Side-chain changes in a nanobody against NapD

The starting design was a nanobody, a single antibody domain of 124 residues, and it had no position on its target that could be predicted with confidence. The target was the bacterial chaperone NapD. All structures and outcomes described here were computed, and none was measured.

Target sequence: MAIAGLLVHTLEEHLEDVEKQIKGMPEMTTYGKHQDQYVVVVAEAPSDQMEERVDHIKELEGVLTIYTTYVTIEDEI

Starting nanobody: QVQLQESGGGLVQAGGSLRLSCAASGRTAIIAAMGWFRQAPGKEREFVAAIEWRGGNTYDADSVKGRFAISRDNAKNTVYLQMNSLKPEDTAVYYCAAGLFDPYIDAEDLYIYWGQGTQVTVSS

The predicted pose of the binder on its target:
Amino acid sequence: MAIAGLLVHTLEEHLEDVEKQIKGMPEMTTYGKHQDQYVVVVAEAPSDQMEERVDHIKELEGVLTIYTTYVTIEDEI
Amino acid sequence: QVQLQESGGGLVQAGGSLRLSCAASGRTAIIAAMGWFRQAPGKEREFVAAIEWRGGNTYDADSVKGRFAISRDNAKNTVYLQMNSLKPEDTAVYYCAAGLFDPYIDAEDLYIYWGQGTQVTVSS
Repeated sequence: MAIAGLLVHTLEEHLEDVEKQIKGMPEMTTYGKHQDQYVVVVAEAPSDQMEERVDHIKELEGVLTIYTTYVTIEDEI
Repeated sequence: QVQLQESGGGLVQAGGSLRLSCAASGRTAIIAAMGWFRQAPGKEREFVAAIEWRGGNTYDADSVKGRFAISRDNAKNTVYLQMNSLKPEDTAVYYCAAGLFDPYIDAEDLYIYWGQGTQVTVSS
């Protein structure tokens, strides 16, 4: 399993809708908003699926970019 | 899932010292930064100090520079805040926090996991 931190930059008018849609994704946990333009997200998924899961968020209406910090945890419990 | 537990708070005379500890448990390898924030009554929570997990670089707020030092013990997943030359204005609840974003180490919005806080009271 891999864990990634995501800052999902959105159009202001889409911020709440994007957050709601991300909350519906089982691999994603939201931790609030940053500067009223970013949704703070932690993603947890198999390493070979992580890029696809993040790309799915990029496809949501109103998402501009995603700043990603990848953290690999296969070597810990 | 990272859990943080602070300890070491208490009552101390002005000019004295305290060392706060924050023990991290759970999935601690995901931590990119740990930091200390404080909140005095009637004030907004403010940044105190932080340490990058991988590089070991430390950052201090100007108000505590030269008096407080953050450090860590890799073997215990524990960070410390050494507080010297304490002043009454240092009185606050001190919170330990952990985040996944190195470049934003002093932005509290980006710290994901938070301890419950420990009270530090500095008497004159």

Residues are numbered sequentially along each chain, without an antibody numbering scheme. Mutations were always in the nanobody, within its binding loops CDR1, CDR2 and CDR3. Each variant was compared with the parent sequence, meaning the best design up to that point.

The first variant combined Arg27Lys and Ile30Thr in CDR1, where neither original residue had contacts that could be assigned. It scored level with the parent sequence and was set aside. Exchanging one positive side chain for another and making position 30 more polar left the placement of the nanobody uncertain.

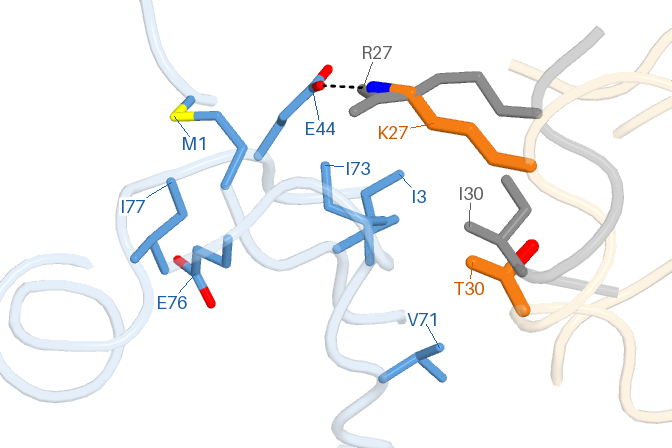
Arg27Lys and Ile30Thr near target Ile3, Glu44 and Val71, with old side chains in gray, new ones in orange and target residues in blue. Dashes in these pictures mark polar contacts in a single prediction; the description keeps to bonds found in a majority of the models.

Pro103Ile replaced a CDR3 proline, likewise without assignable contacts. This variant scored far above the starting design and became the parent sequence. The nanobody now had a credible position, with Ile103 against Leu7 and Tyr67 on the target's strands. Isoleucine probably supplied a nonpolar surface suited to that pair, and removing the proline ring may also have freed the loop's backbone.

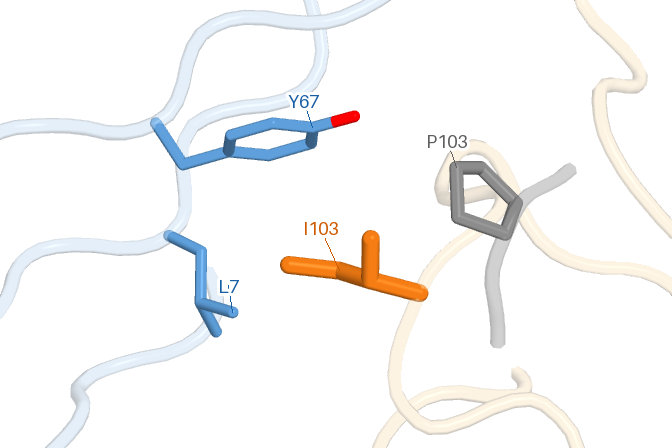
Pro103Ile beside target Leu7 and Tyr67.

Leu100Phe enlarged a CDR3 residue that lay against target Gly5 and Val42 and made a backbone hydrogen bond to target Thr69. The result fell below the parent sequence. Phenylalanine kept the packing and reached target Ile3, but the hydrogen bond disappeared, as did the contact of nanobody Arg27 with Ile3. The ring may have displaced the backbone, costing more than its extra surface returned.

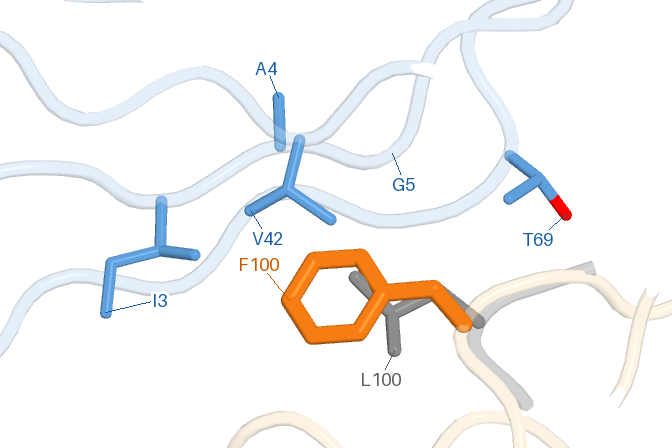
Leu100Phe among target Ile3, Gly5, Val42 and Thr69.

Ala107Ser added a hydroxyl to a CDR3 residue that only grazed target His34. It scored above the parent sequence and was carried forward. Serine hydrogen-bonded to His34, and nanobody Ile112 gained contact with target Val42. A histidine ring can donate or accept a hydrogen bond, so a small polar neighbor plausibly suited it.

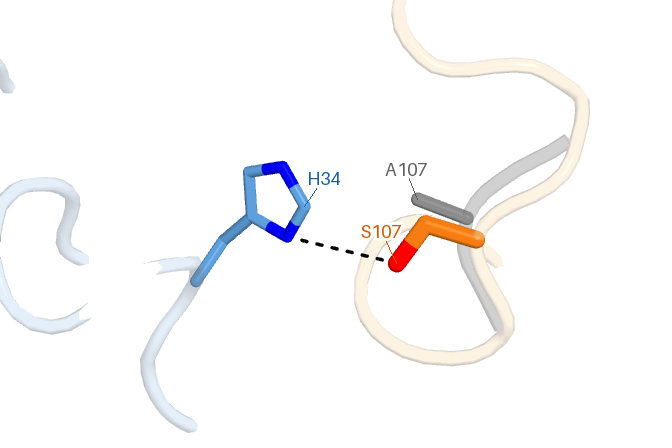
Ala107Ser next to target His34.

Ile30Leu and Asp109Gln came together. In CDR1, Ile30 had rested on target Ile3 and Val71, while in CDR3, Asp109 had touched target Lys33 and His34 and hydrogen-bonded to the latter. The pair scored far below the parent sequence. Leu30 retained only Ile3, Gln109 merely brushed the target, and His34 lost its hydrogen bonds to both nanobody positions 107 and 109. Disruption around the histidine was a likely cause, although the CDR1 change could have contributed.

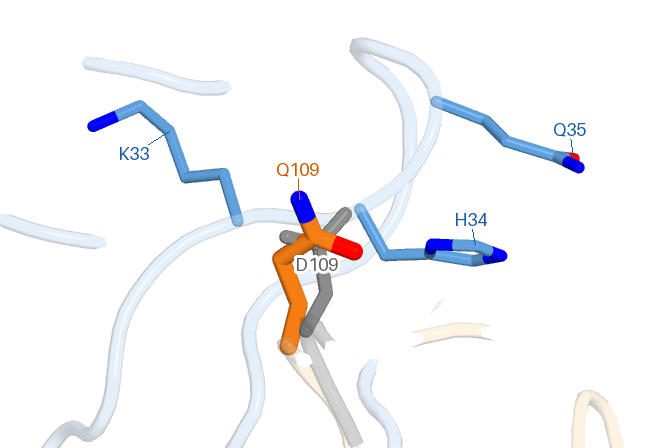
Asp109Gln near target Lys33, His34 and Gln35.

Leu110Asp put a negative charge where a CDR3 leucine had packed against target Leu7 and His34. The variant ended far below the parent sequence, and the complex could no longer be modelled reliably. A carboxylate pays heavily for leaving water, and the surface around Leu7 probably offered little compensation.

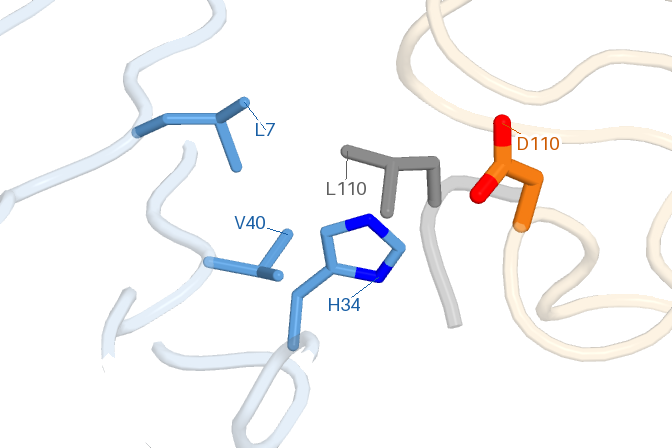
Leu110Asp near target Leu7, His34 and Val40.

Ser107Ile exchanged the serine that hydrogen-bonded to target His34 for a larger, nonpolar residue. It scored below the parent sequence. Isoleucine touched the histidine, but its side chain could not form the bond. Since serine had also outscored alanine, the hydroxyl appeared to matter more here than bulk.

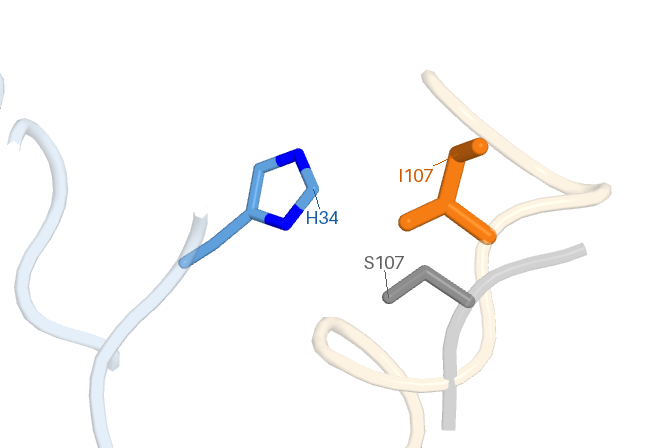
Ser107Ile beside target His34.

Ala32Ile in CDR1 was paired with Phe101Tyr in CDR3. Ala32 had made no lasting contact, whereas Phe101 had covered target Gly5, Leu6, Leu7, Val40 and Tyr67. Scoring above the parent sequence, this variant replaced it. Ile32 reached target Val71. Tyr101 gave up Leu7 and Tyr67, kept the other contacts and hydrogen-bonded to the backbone of target Val41. The added packing, the new bond or both could have produced the gain.

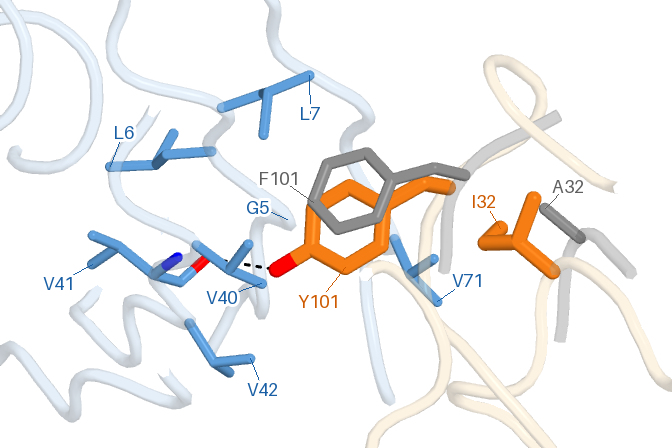
Phe101Tyr and Ala32Ile with target Gly5, Leu6, Val40, Val41 and Val71.

Ile103Pro restored the original proline in place of the isoleucine lying on target Leu7 and Tyr67. The reversal scored far below the parent sequence. Proline held no steady contact, and the neighboring nanobody Tyr104 lost its packing on target Leu7 and Tyr38 and its hydrogen bond to Tyr38. Nanobody Tyr101 picked up Leu7, evidently without making up the loss. Position 103 thus seemed to support the adjoining loop as well as touching the target itself.

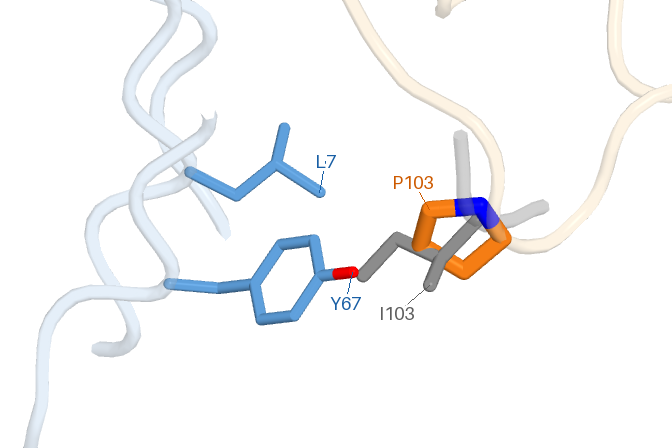
Ile103Pro with target Leu7 and Tyr67.

Ala29Phe in CDR1 and Gly55Ser in CDR2 altered a residue that had skimmed target Val71 and one with no regular partner. The variant scored about even with the parent sequence and was not kept. Phe29 lay against target Thr72 and Glu74, while Ser55 found no partner. Those polar target residues may have offered an aromatic ring little advantage.

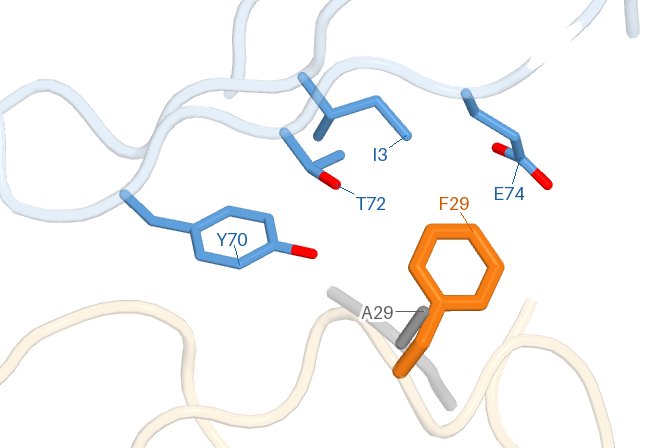
Ala29Phe near target Ile3, Tyr70, Thr72 and Glu74.

Leu100Ile and Ile112Val were both in CDR3. Leu100 had packed on target Gly5 and Val42, with its backbone bond to Thr69, and Ile112 had leaned on target Tyr31. Together they scored below the parent sequence. Ile100 kept the packing but lost the bond, although Val112 added target Val42 and nanobody Tyr101 added Leu7. The same bond had vanished with phenylalanine, suggesting that leucine's shape helped position the backbone, but an effect of Val112 could not be excluded.

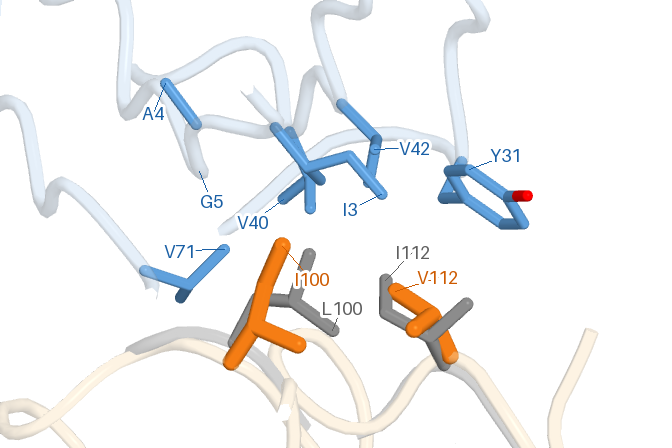
Leu100Ile and Ile112Val among target Gly5, Tyr31, Val40 and Val42.

Ile103Leu and Asp109Leu changed the isoleucine on target Leu7 and Tyr67 and the aspartate bonded to target His34. This combination came out far below the parent sequence. Leu103 kept the same partners, and Leu109 still touched His34 but without a hydrogen bond. Elsewhere, nanobody Tyr101 and Leu110 gained target Leu7 and Val40, respectively. The missing polar interaction was the more visible explanation, though the altered branching at 103 may also have mattered.

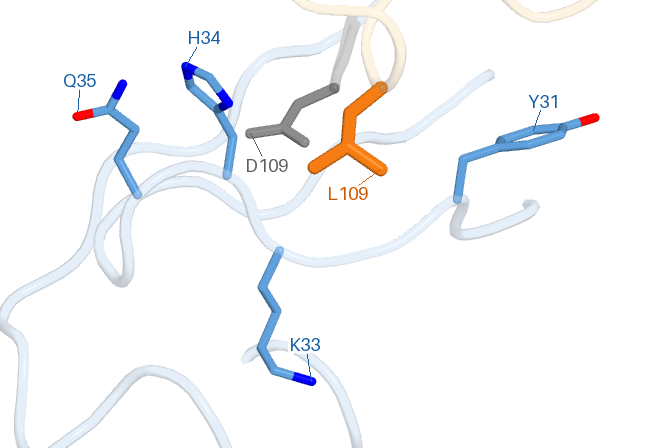
Asp109Leu near target Tyr31, Lys33 and His34.

Tyr101Leu removed the ring that sat on target Gly5, Leu6 and Val40 and whose residue bonded to the Val41 backbone. The score was essentially unchanged, so tyrosine stayed. Leucine contacted target Gly5, Leu6, Leu7 and Tyr67, while nanobody Ile103 lost Leu7. Apparently a different arrangement of nonpolar packing could stand in for both the ring and its hydrogen bond.

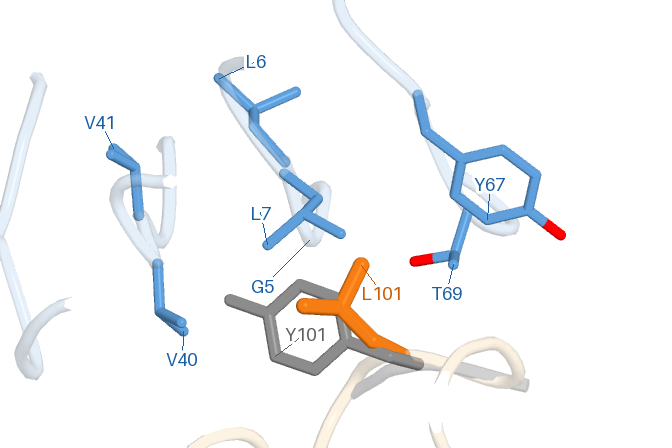
Tyr101Leu among target Gly5, Leu6, Leu7, Val41 and Tyr67.

Asp102Leu and Tyr104Lys flanked position 103 in CDR3. Asp102 had hydrogen-bonded to target Tyr67, and Tyr104 had packed against target Leu7, His34 and Tyr38, also bonding to Tyr38. The variant scored far below the parent sequence, with no dependable placement on the target. Losing a hydrogen-bond acceptor or replacing a well-packed ring with a flexible, charged chain could each have been responsible.

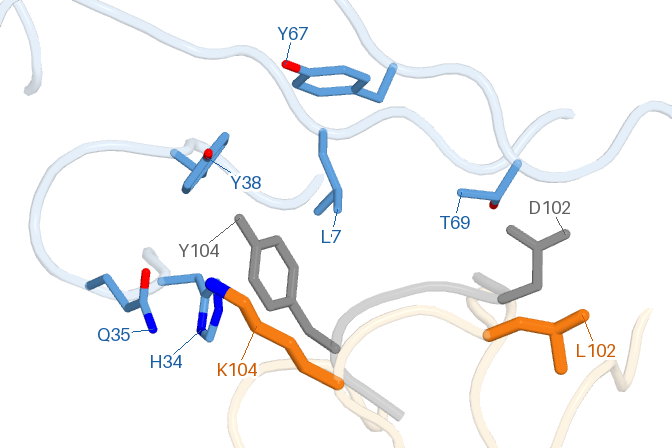
Tyr104Lys and Asp102Leu with target Leu7, His34, Tyr38 and Tyr67.

Asp109Asn neutralized the aspartate bonded to target His34, and Tyr113Leu replaced a CDR3 residue in faint contact with target Tyr31. The result lay far below the parent sequence. Asn109 bonded to the backbone of target Lys33 instead of His34, Leu113 had no stable contact, and nanobody Leu110 gained target Val40. Because asparagine is close to aspartate in size, the drop hinted at a role for the charge, although Tyr113 might have mattered more than its contact suggested.

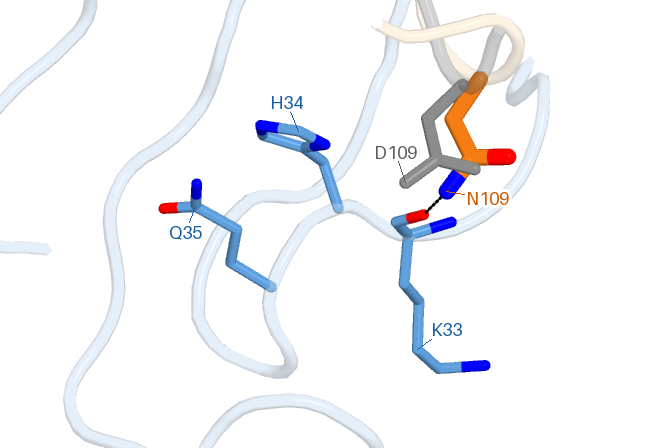
Asp109Asn beside target Lys33, His34 and Gln35.

Gly55Ser was then tested alone, at the CDR2 position that lacked a target partner. It scored on a par with the parent sequence and was not retained. Serine also stayed clear of the target, consistent with a position outside the interface.

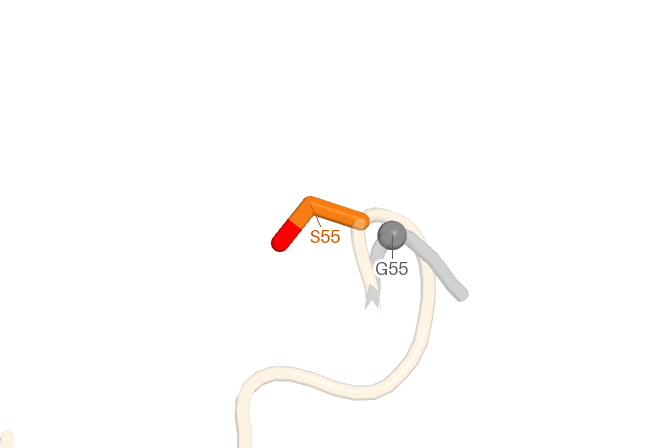
Gly55Ser, with no target residue close enough to be drawn.

Tyr101Trp and Tyr104Phe changed the tyrosine on target Gly5, Leu6 and Val40, bonded to Val41, and the one on target Leu7, His34 and Tyr38, bonded to Tyr38. The variant scored above the parent sequence and took its place. Trp101 hydrogen-bonded to the Gly5 backbone instead of Val41 and spread across Gly5, Leu6, Leu7, Val40, Val42 and Tyr67. Phe104 kept its packing without the hydroxyl. Glycine leaves room on a strand's surface that a broad indole could plausibly fill, but the gain belonged to the pair of mutations.

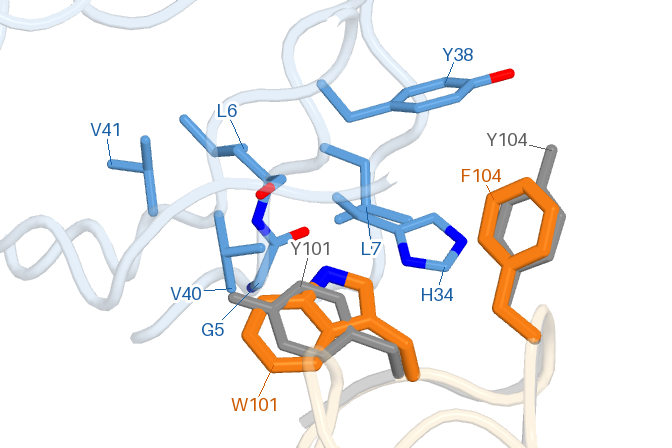
Tyr101Trp and Tyr104Phe with target Gly5, Leu7, His34, Tyr38 and Val40.

Ile112Leu moved the branch point of the side chain resting on target Tyr31. It scored below the parent sequence. Leucine still packed on Tyr31, so the contacts did not explain the decline.

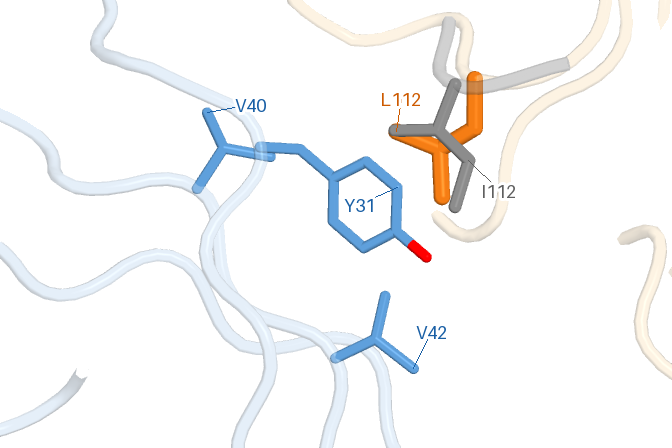
Ile112Leu near target Tyr31, Val40 and Val42.

Phe104Leu and Asp109Glu altered the ring against target Leu7, His34 and Tyr38 and lengthened the acid bonded to His34. They scored far below the parent sequence. Glu109 preserved the charge and the bond, whereas Leu104 touched only His34. The lost aromatic packing was a likely cause, though the longer acid may also have fitted poorly.

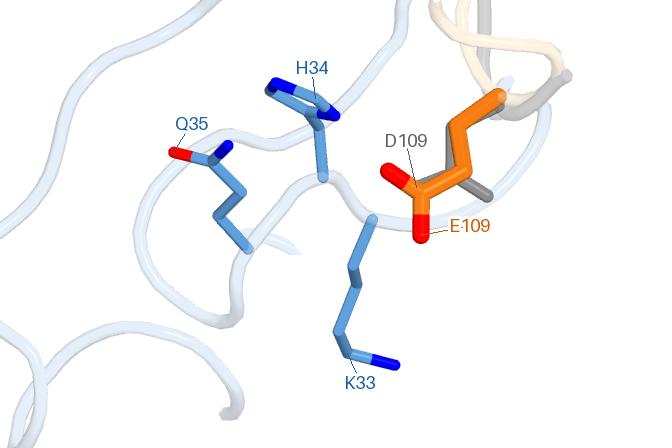
Asp109Glu near target Lys33, His34 and Gln35.

The best design overall was the variant that introduced Trp101 and Phe104. It scored far above the start, had a confidently predicted interface, and carried Ala32Ile, Phe101Trp, Pro103Ile, Tyr104Phe and Ala107Ser.

Final nanobody: QVQLQESGGGLVQAGGSLRLSCAASGRTAIIIAMGWFRQAPGKEREFVAAIEWRGGNTYDADSVKGRFAISRDNAKNTVYLQMNSLKPEDTAVYYCAAGLWDIFIDSEDLYIYWGQGTQVTVSS

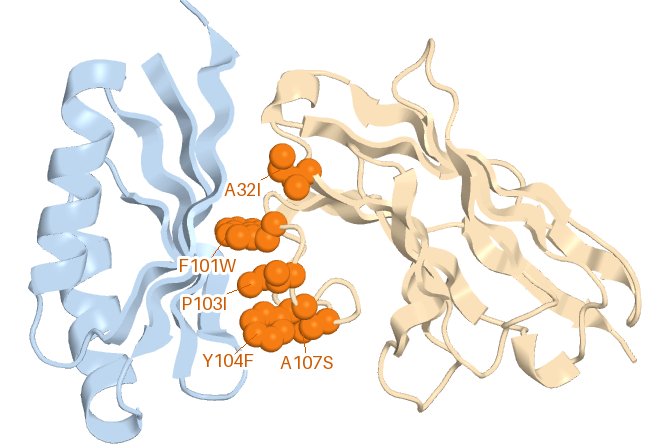
The final complex, with the target in pale blue, the nanobody in pale orange and side chains that differ from the start as orange spheres.

The predictions favored a CDR3 that laid nonpolar side chains across the target's strands. Leu100 covered target Gly5 and Val42 while bonding through the backbone to Thr69. Position 101 accepted several large hydrophobic residues, with tryptophan in the best design. Target Leu7 was the shared partner of nanobody Trp101, Ile103, Phe104 and Leu110, and the results supported isoleucine at 103, an aromatic ring at 104 and leucine at 110. Isoleucine was preferred to leucine at 112, against target Tyr31.

Short polar side chains were favored around this patch, with Ser107 and Asp109 bonding to target His34 and Asp102 to target Tyr67. Every variant that replaced either aspartate scored far lower, although each carried a second mutation. In CDR1, Arg27 formed a salt bridge with target Glu44 and Ile30 packed on target Ile3, while Ile32 had no steady contact in the final model. The predictions argued against proline at 103, an acid at 110, a nonpolar residue at 107, and changes at 100 that gave up the backbone bond, even when they brought extra packing.